Engineer: The target is a glutathione S-transferase domain protein from Alphaproteobacteria: MPMTLFYAPRSPFAAKVRVCLAEMAGAKDEVEEVPADPWTDETLRALNPLCKVPTLRLDAAAGGGNLYGSSVIVQYLDARFDGKLVPTEGPTRWDALRREALGDGLAEAVIRRFVEGLDPDNARRDKVIARQEAAITAVLDHLDAEAAWTESALDLGAVAVGTALRYLTGRSPEITWQAERPRLAGWFGRFITRPSVATLGY

The starting nanobody is: QVQLQESGGGLVQAGGSLRLSCAASGSTLGFPEYGWYRQAPGKQREFVAISRDRKNYYAGSVKGRFTISRDNAKNTVYLQMNSLEPEDTAVYYCNVENLFWAYWGQGTQVTVSA

A model of the two together, with the target as the first chain:
Amino acid sequence: MPMTLFYAPRSPFAAKVRVCLAEMAGAKDEVEEVPADPWTDETLRALNPLCKVPTLRLDAAAGGGNLYGSSVIVQYLDARFDGKLVPTEGPTRWDALRREALGDGLAEAVIRRFVEGLDPDNARRDKVIARQEAAITAVLDHLDAEAAWTESALDLGAVAVGTALRYLTGRSPEITWQAERPRLAGWFGRFITRPSVATLGY
Amino acid sequence: QVQLQESGGGLVQAGGSLRLSCAASGSTLGFPEYGWYRQAPGKQREFVAISRDRKNYYAGSVKGRFTISRDNAKNTVYLQMNSLEPEDTAVYYCNVENLFWAYWGQGTQVTVSA
């Protein structure tokens, strides 16, 4: 029985795992992707106490059980399939993980802005939204200013940034960011043409 | 499970107006965002308008001319399109979304002649 990745179509964290899987030769045959809605699928909590996607159910050969958190899942899969997306040591490892943290943080800020926007107006909500918008702006500016990573081979950090940008662009089209950030926009334009990304669907 | 059906498309001369409707069958409870997107021949689907809670957002190319609205009693979403231009010619799709899922209609054709 293959491993099972539980995902939701609009989840940027699940998208990160799915892109990484597709970049790892032979890995997709070993992992079945199953959609699950963490807001309505009560059985997901039996697999993941946080009731979140992505969740990876391990096969019997791995000793069973489940992995939580998109970073943990990708690192496991990269080690299992020799994916070469996660550097194993040295400064390049921490650079990739640091950039993953920025990508994940960007996605989280977009999500929090969306969720807070569902509540009626009040001063506390407005402050939380403004904080997320400031983080979005600052992360985008930081990523655009840093040229070297956009010219390197794809790694976990780059995938996290790319899937977060895809999420930002699709979820919040009213936030225009590309004209002011030509390096990042140019890289993103190439990222979304990768087969691993282009075939994600919505 | 939600099914969406757009209507109100058609042929109109430049400068004219159309009102698109998107009727939902099934519950849209728990879907706080609704929107309109369009796809011209040979182009990718693009954002036109979204309504998220009490705020509406518009693509720059339609701002001031298009208005999104919702009638919860009729379970229907609308797009009022004024001052139409030939560049607005496209198949228009509505959707409803929550954080992780979206449902889409099948589309309605809008054609704006010069």
């Amino acid at each position: 029985m293959p491993m099972t990745l539980f995902y939701a179509p609009r989840s940027p964290f699940a998208a990160k795992v799915r892109v990484c899987l597709a970049e790892m030769a032979g890995a997709k045959d070993e992992v079945e992707e199953v959609p699950a809605d963490p807001w309505t699928d009560e059985t997901l909590r039996a697999l993941n106490p946080l009731c979140k996607v992505p969740t990876l159910r391990l096969d019997a050969a791995a000793g069973g059980g489940n992995l939580y958190g998109s970073s943990v899942i990708v690192q496991y899969l990269d080690a299992r399939f020799d994916g070469k997306l996660v550097p194993t040591e040295g400064p390049t490892r921490w650079d990739a993980l640091r950039r993953e943290a920025l990508g994940d943080g960007l996605a989280e800020a977009v999500i929090r802005r969306f969720v807070e926007g569902l509540d009626p107006d009040n001063a506390r909500r407005d402050k939380v939204i403004a904080r997320q918008e400031a983080a979005i702006t600052a992360v985008l500016d930081h990523l655009d200013a840093e040229a070297a990573w956009t010219e390197s081979a794809l790694d976990l950090g780059a995938v996290a940034v790319g899937t977060a940008l895809r999420y930002l662009t699709g979820r919040s089209p009213e936030i225009t960011w590309q004209a002011e950030r030509p390096r990042l926009a140019g890289w993103f334009g190439r990222f979304i043409t990768r087969p691993s990304v282009a075939t994600l669907g919505y | 499970q939600v099914q969406l059906q757009e209507s109100g498309g058609g042929l109109v001369q430049a400068g004219g107006s159309l009102r698109l409707s998107c009727a939902a069958s099934g519950s849209t409870l728990g879907f706080p965002e609704y929107g309109w997107y369009r796809q011209a021949p040979g182009k990718q689907r693009e954002f036109v308008a979204i309504s998220r809670d009490r705020k509406n957002y518009y693509a720059g190319s339609v701002k001031g001319r298009f208005t999104i609205s919702r009638d919860n009693a009729k379970n229907t979403v609308y797009l009022q399109m004024n001052s139409l231009e030939p560049e607005d010619t496209a198949v228009y799709y509505c959707n409803v979304e929550n954080l992780f899922w979206a449902y889409w209609g099948q589309g309605t054709q809008v054609t704006v002649s010069a």

How does it sit?

Analyst: Every structure and binding effect here is computed, not measured. Numbering runs sequentially along each chain. The binder's CDR3 lies against target residues including R10, W39, F114 and R171. CDR1 touches the target's L118 and R171, while CDR2 reaches F114, L118, P173 and E174.

Engineer: In CDR2, K55 sits near the target's like-charged R125, and Y57 rests on its E174. Does K55R+Y57F hold onto the target as well as before?

Analyst: Yes, and even better, by prediction, so it becomes the parent sequence. Both residues keep the same neighbours, so the contacts explain little, and neither mutation can take sole credit.

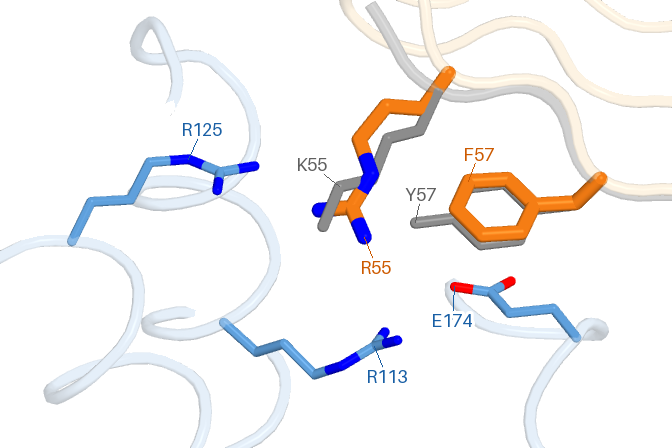
K55R+Y57F near target R113, R125 and E174, with old side chains gray, new ones orange and target residues blue. These views use one predicted model apiece and draw its polar contacts as dashes; the text counts only contacts that most of the models share.

Engineer: In CDR3, N98's backbone hydrogen-bonds to target R171, and A102 grazes target R10. How does N98S+A102E affect complex formation?

Analyst: It is predicted to be disfavoured. S98 keeps the backbone bond, while E102 meets target Y202 and forms a salt bridge with R10. An added charge pair evidently guarantees nothing.

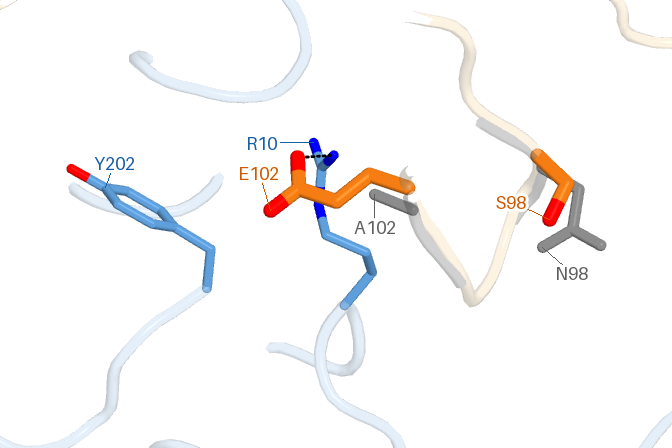
N98S+A102E with target R10 and Y202.

Engineer: CDR3's W101 covers target A8, P9 and P35 through D37. What's the verdict on N98S+W101G?

Analyst: Unfavourable: much weaker predicted binding. S98 now reaches target D37 and W39, but G101 only brushes D37. Losing the broad indole ring probably uncovers that patch and loosens the loop.

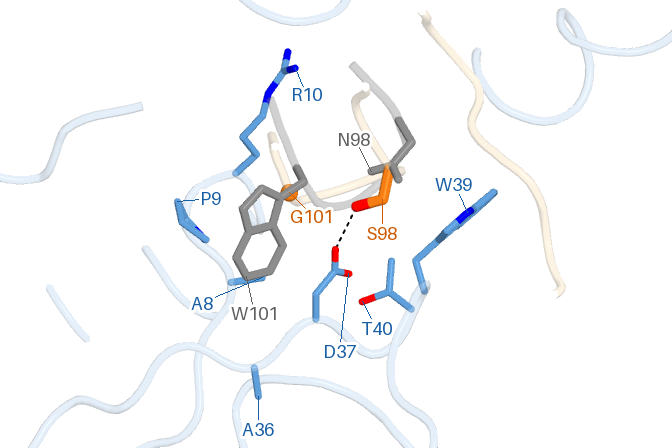
N98S+W101G with target P9, A36, D37 and W39.

Engineer: So if I introduce N98S alone, at that backbone contact with target R171, does binding go down?

Analyst: Yes, predicted binding drops. The backbone bond survives, so asparagine may help shape the loop. This could account for the loss with A102E, and suggests W101G caused the further fall in its pair.

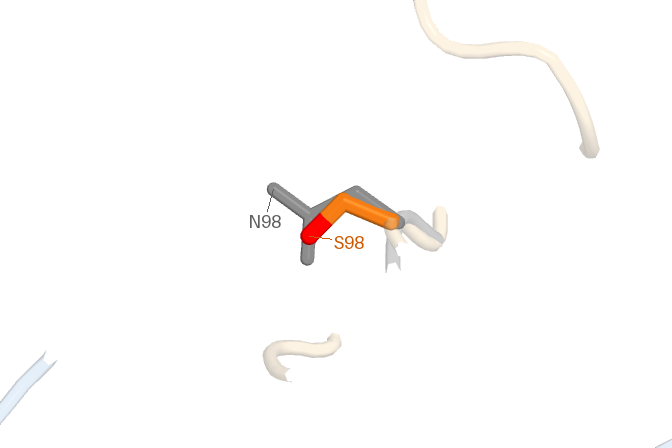
N98S, with no target residue close enough to draw.

Engineer: CDR1's E33 now leans on target F114. CDR3's F100 contacts target A8, P38 and W39, with a backbone bond to R10. Is E33L+F100L a gain-of-binding variant?

Analyst: No, it is predicted to lose binding. L33 still touches F114, and L100 keeps its contacts except W39. Either that loss or the missing glutamate charge could be responsible.

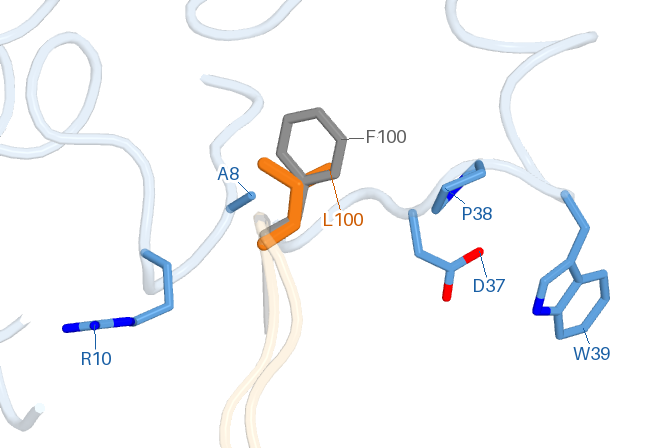
F100L with target A8, R10, P38 and W39.

Engineer: CDR2's R52 touches target F114, bonds to R171's backbone and pairs with E174. CDR3's L99 meets target F114 and V115 and also bonds to R171. Is R52S+L99Y stronger or weaker than the parent sequence?

Analyst: Far weaker in prediction, with no reliable placement on the target. Serine is too short to replace arginine's contacts, and tyrosine may crowd the hydrophobic site, but their effects can't be separated.

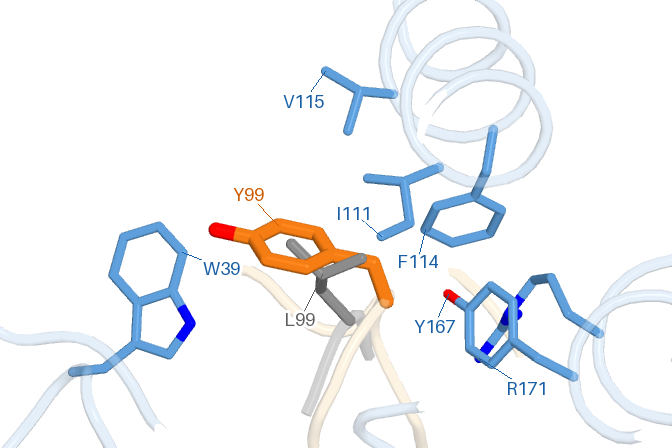
L99Y with target W39, F114, V115 and R171.

Engineer: CDR3's E97 forms salt bridges with target R10 and R171, beside N98's backbone bond. Does E97Y+N98Q hold on as well?

Analyst: No, it is expected to hold far less well, and its position is uncertain. Removing the negative charge between two arginines is a plausible cause, though N98Q may contribute.

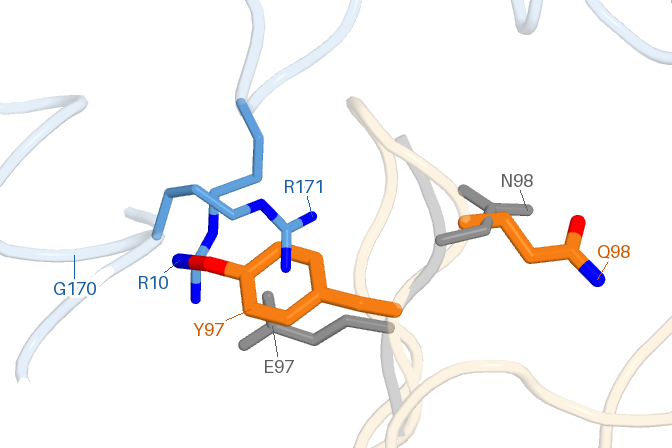
E97Y+N98Q with target R10, G170 and R171.

Engineer: CDR1's P32 rests on target L118. What does P32V do to complex formation?

Analyst: The prediction disfavours it. V32 touches both L118 and F114, while binder E33 loses F114. Valine may simply trade one contact for another in this setting.

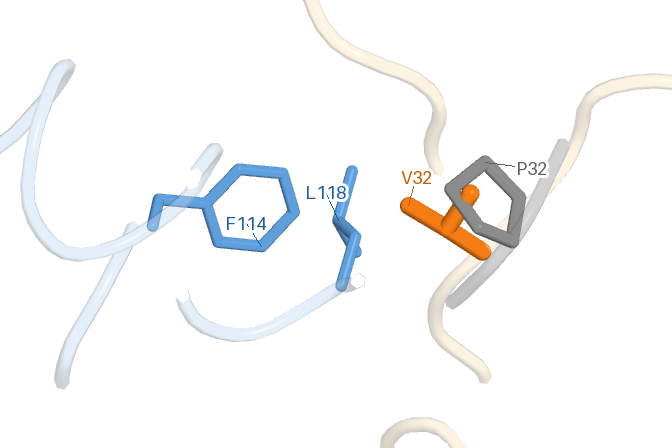
P32V with target F114 and L118.

Engineer: Take R52, on target F114, R171 and E174, and F100, on target A8, R10, P38 and W39. What's the verdict on R52K+F100Y?

Analyst: Unfavourable: weaker modelled binding. K52 keeps the E174 salt bridge and gains a bond to target S172, but leaves F114. Y100 adds target S11. Lysine may lack the flat face arginine offers an aromatic ring, though tyrosine could share the blame.

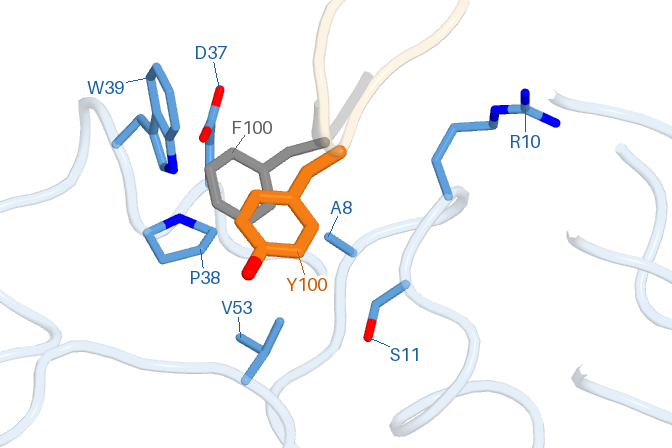
F100Y with target R10, S11, P38 and W39.

Engineer: CDR2's D53 lies against target L118, and L99 against target F114 and V115. With D53G+L99I, does binding go down?

Analyst: No, predicted binding rises sharply, making this the parent sequence. G53 skims target G117 and L118, and I99 contacts W39 and F114. Binder R55 leaves target R125 and pairs with D121. Removing a charge from beside leucine may help, as may isoleucine's shape.

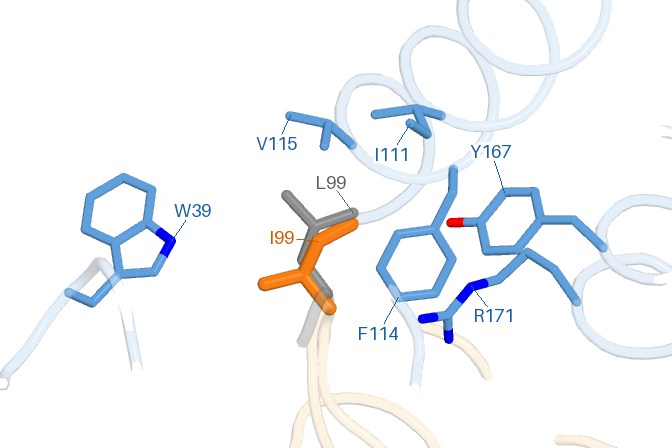
L99I with target W39, I111, F114 and V115.

Engineer: Given G53's light touch on target G117 and L118, does G53K count as a gain?

Analyst: No, it loses binding in the model. K53 lies on L118, but binder E33 loses target F114 and framework F47 loses E174. A long, charged side chain seems to disturb the fit.

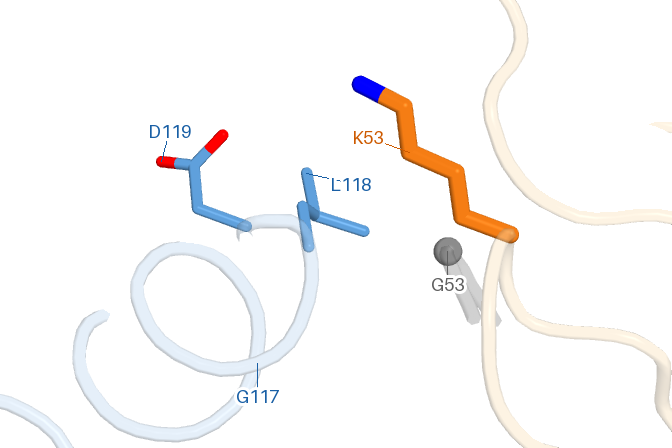
G53K with target G117, L118 and D119.

Engineer: CDR2's R54 lies on target P120. Is R54D stronger or weaker?

Analyst: Neither, it is predicted about on par, so the parent sequence stays. D54 pairs with target R125 and bonds to D121's backbone, but also sits near D121's negative charge. These effects may cancel.

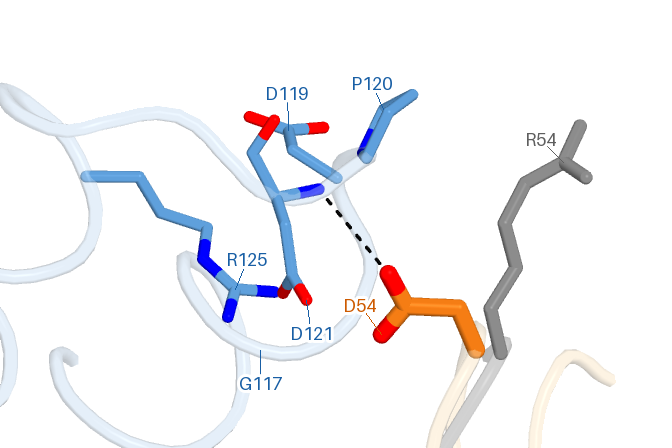
R54D with target P120, D121 and R125.

Engineer: With P32 on target L118 and R54 on target P120, does P32K+R54G hold on as well?

Analyst: Yes, about as well by prediction, and it isn't carried forward. K32 still touches L118, while G54 makes no lasting contact. Position 54's side chain appears dispensable in this pose.

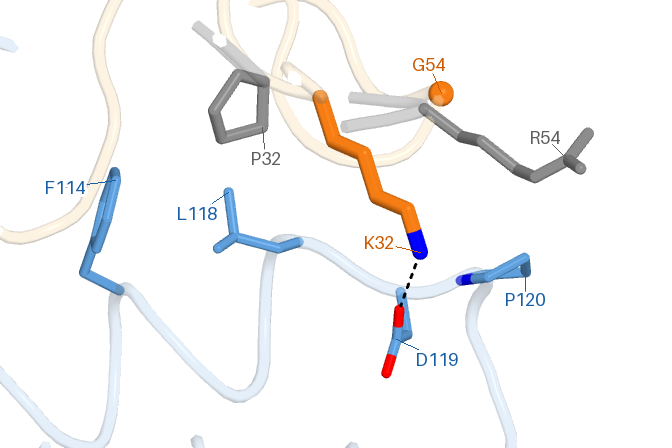
P32K+R54G with target F114, L118 and P120.

Engineer: F57 rests on target E174, and I99 on target W39 and F114. How does complex formation fare with F57K+I99W?

Analyst: It is predicted to be strongly disfavoured. K57 touches E174 without forming a salt bridge. W99 adds target V115 and L118, yet binder E33 loses F114 and W101 loses a hydrogen bond to target D37. Tryptophan may be too bulky, though losing the ring at 57 could also matter.

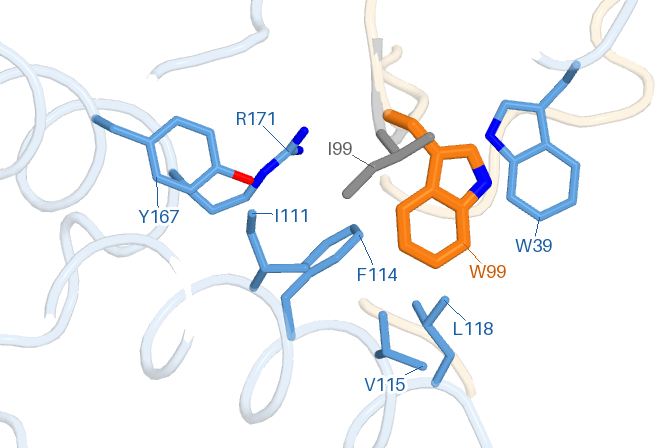
I99W with target W39, F114, V115 and L118.

Engineer: CDR2's I50 touches target P173, while W101 touches target P9 and hydrogen-bonds to D37. What's the verdict on I50W+W101F?

Analyst: Unfavourable: far weaker computed binding. W50 adds a bond to target E174, which binder F47 no longer reaches. F101 keeps its neighbours but lacks the indole nitrogen to bond with D37. Crowding at 50 and that lost bond are both plausible causes.

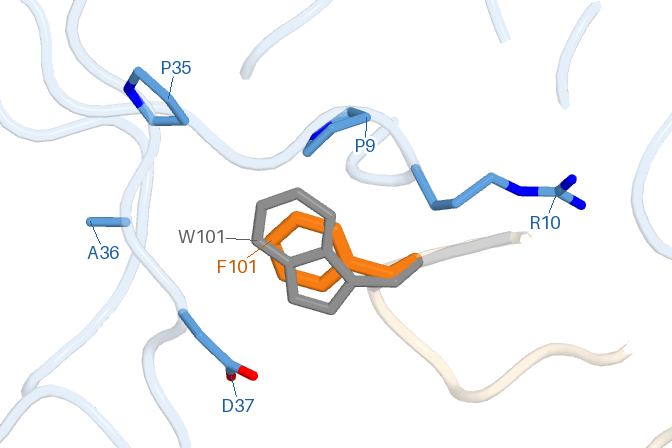
W101F with target P9, P35, A36 and D37.

Engineer: If I introduce F100V, replacing the ring on target A8, P38 and W39, does binding drop?

Analyst: No, predicted binding holds steady, and the parent sequence is unchanged. V100 touches target D37 and W39 but loses the backbone bond to R10. An aromatic ring seems optional here.

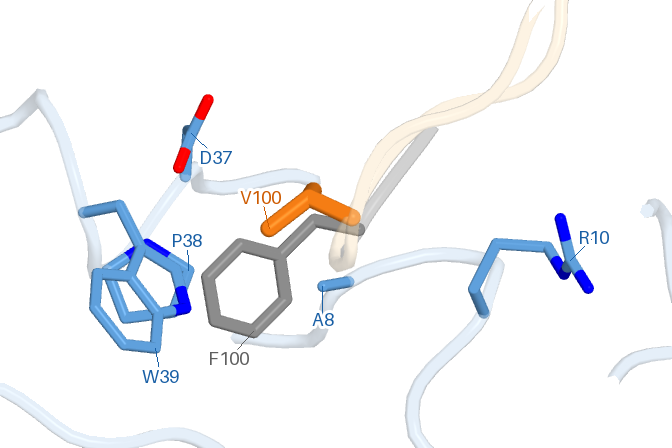
F100V with target R10, D37, P38 and W39.

Engineer: P32 still rests on target L118. Is P32V a gain in the current parent sequence?

Analyst: Yes, it is predicted to gain binding and is carried forward. The pose shifts: V32 only grazes L118, while binder F31 settles onto target L118, D119 and P120. Some contacts go, including R52's bond to target R171. This mutation hurt before D53G+L99I, so that pair probably makes the new arrangement accessible.

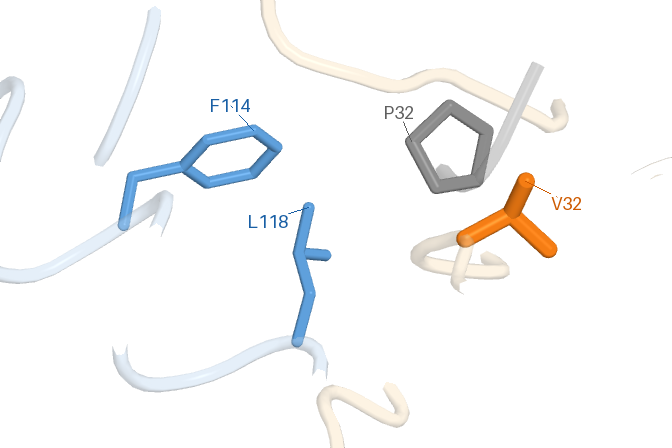
P32V with target F114 and L118.

Engineer: G53 now makes a backbone-to-backbone hydrogen bond with target G117. Is G53R stronger or weaker?

Analyst: Much weaker, by prediction. R53 lies on target L118 and bonds to its backbone, but the pose moves and binder F31 loses its contacts. A side chain here probably blocks the close approach glycine allows.

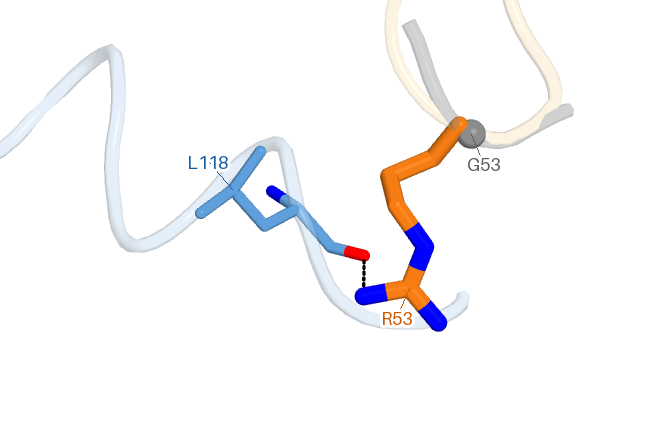
G53R with target L118, the old binder laid onto the new pose.

Engineer: Which design is best overall?

Analyst: P32V+D53G+K55R+Y57F+L99I, which has a confidently modelled interface and is predicted to bind far better than the start: QVQLQESGGGLVQAGGSLRLSCAASGSTLGFVEYGWYRQAPGKQREFVAISRGRRNFYAGSVKGRFTISRDNAKNTVYLQMNSLEPEDTAVYYCNVENIFWAYWGQGTQVTVSA

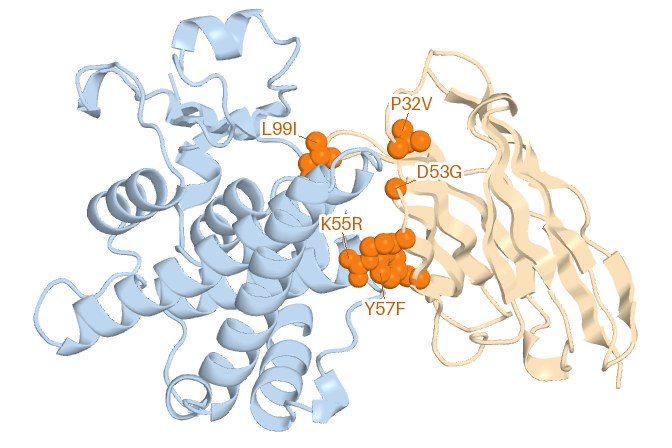
The final complex, target pale blue and binder pale orange, with side chains that differ from the start as orange spheres.

Engineer: What does this target want from a binder?

Analyst: The predictions favour an acidic residue at binder position 97, between target R10 and R171, followed by asparagine at 98. A medium-sized aliphatic residue at 99 suits target I111, F114 and V115. Arginine at 52 spans target F114 and E174, while binder F47, I50 and F57 cover target P173 and E174. Glycine at 53 allows a close approach to target G117, and in that setting valine at 32 lets binder F31 cover target L118 through P120.

Tryptophan is worth keeping at 101, although it has no clear contact in the final pose. Positions 54 and 100 appear more tolerant. The predictions argue against long, charged residues at 53 and, from paired mutations only, large aromatics at 50 and 99. Extra contacts alone often bring no predicted gain, and a mutation's value can depend on the sequence around it.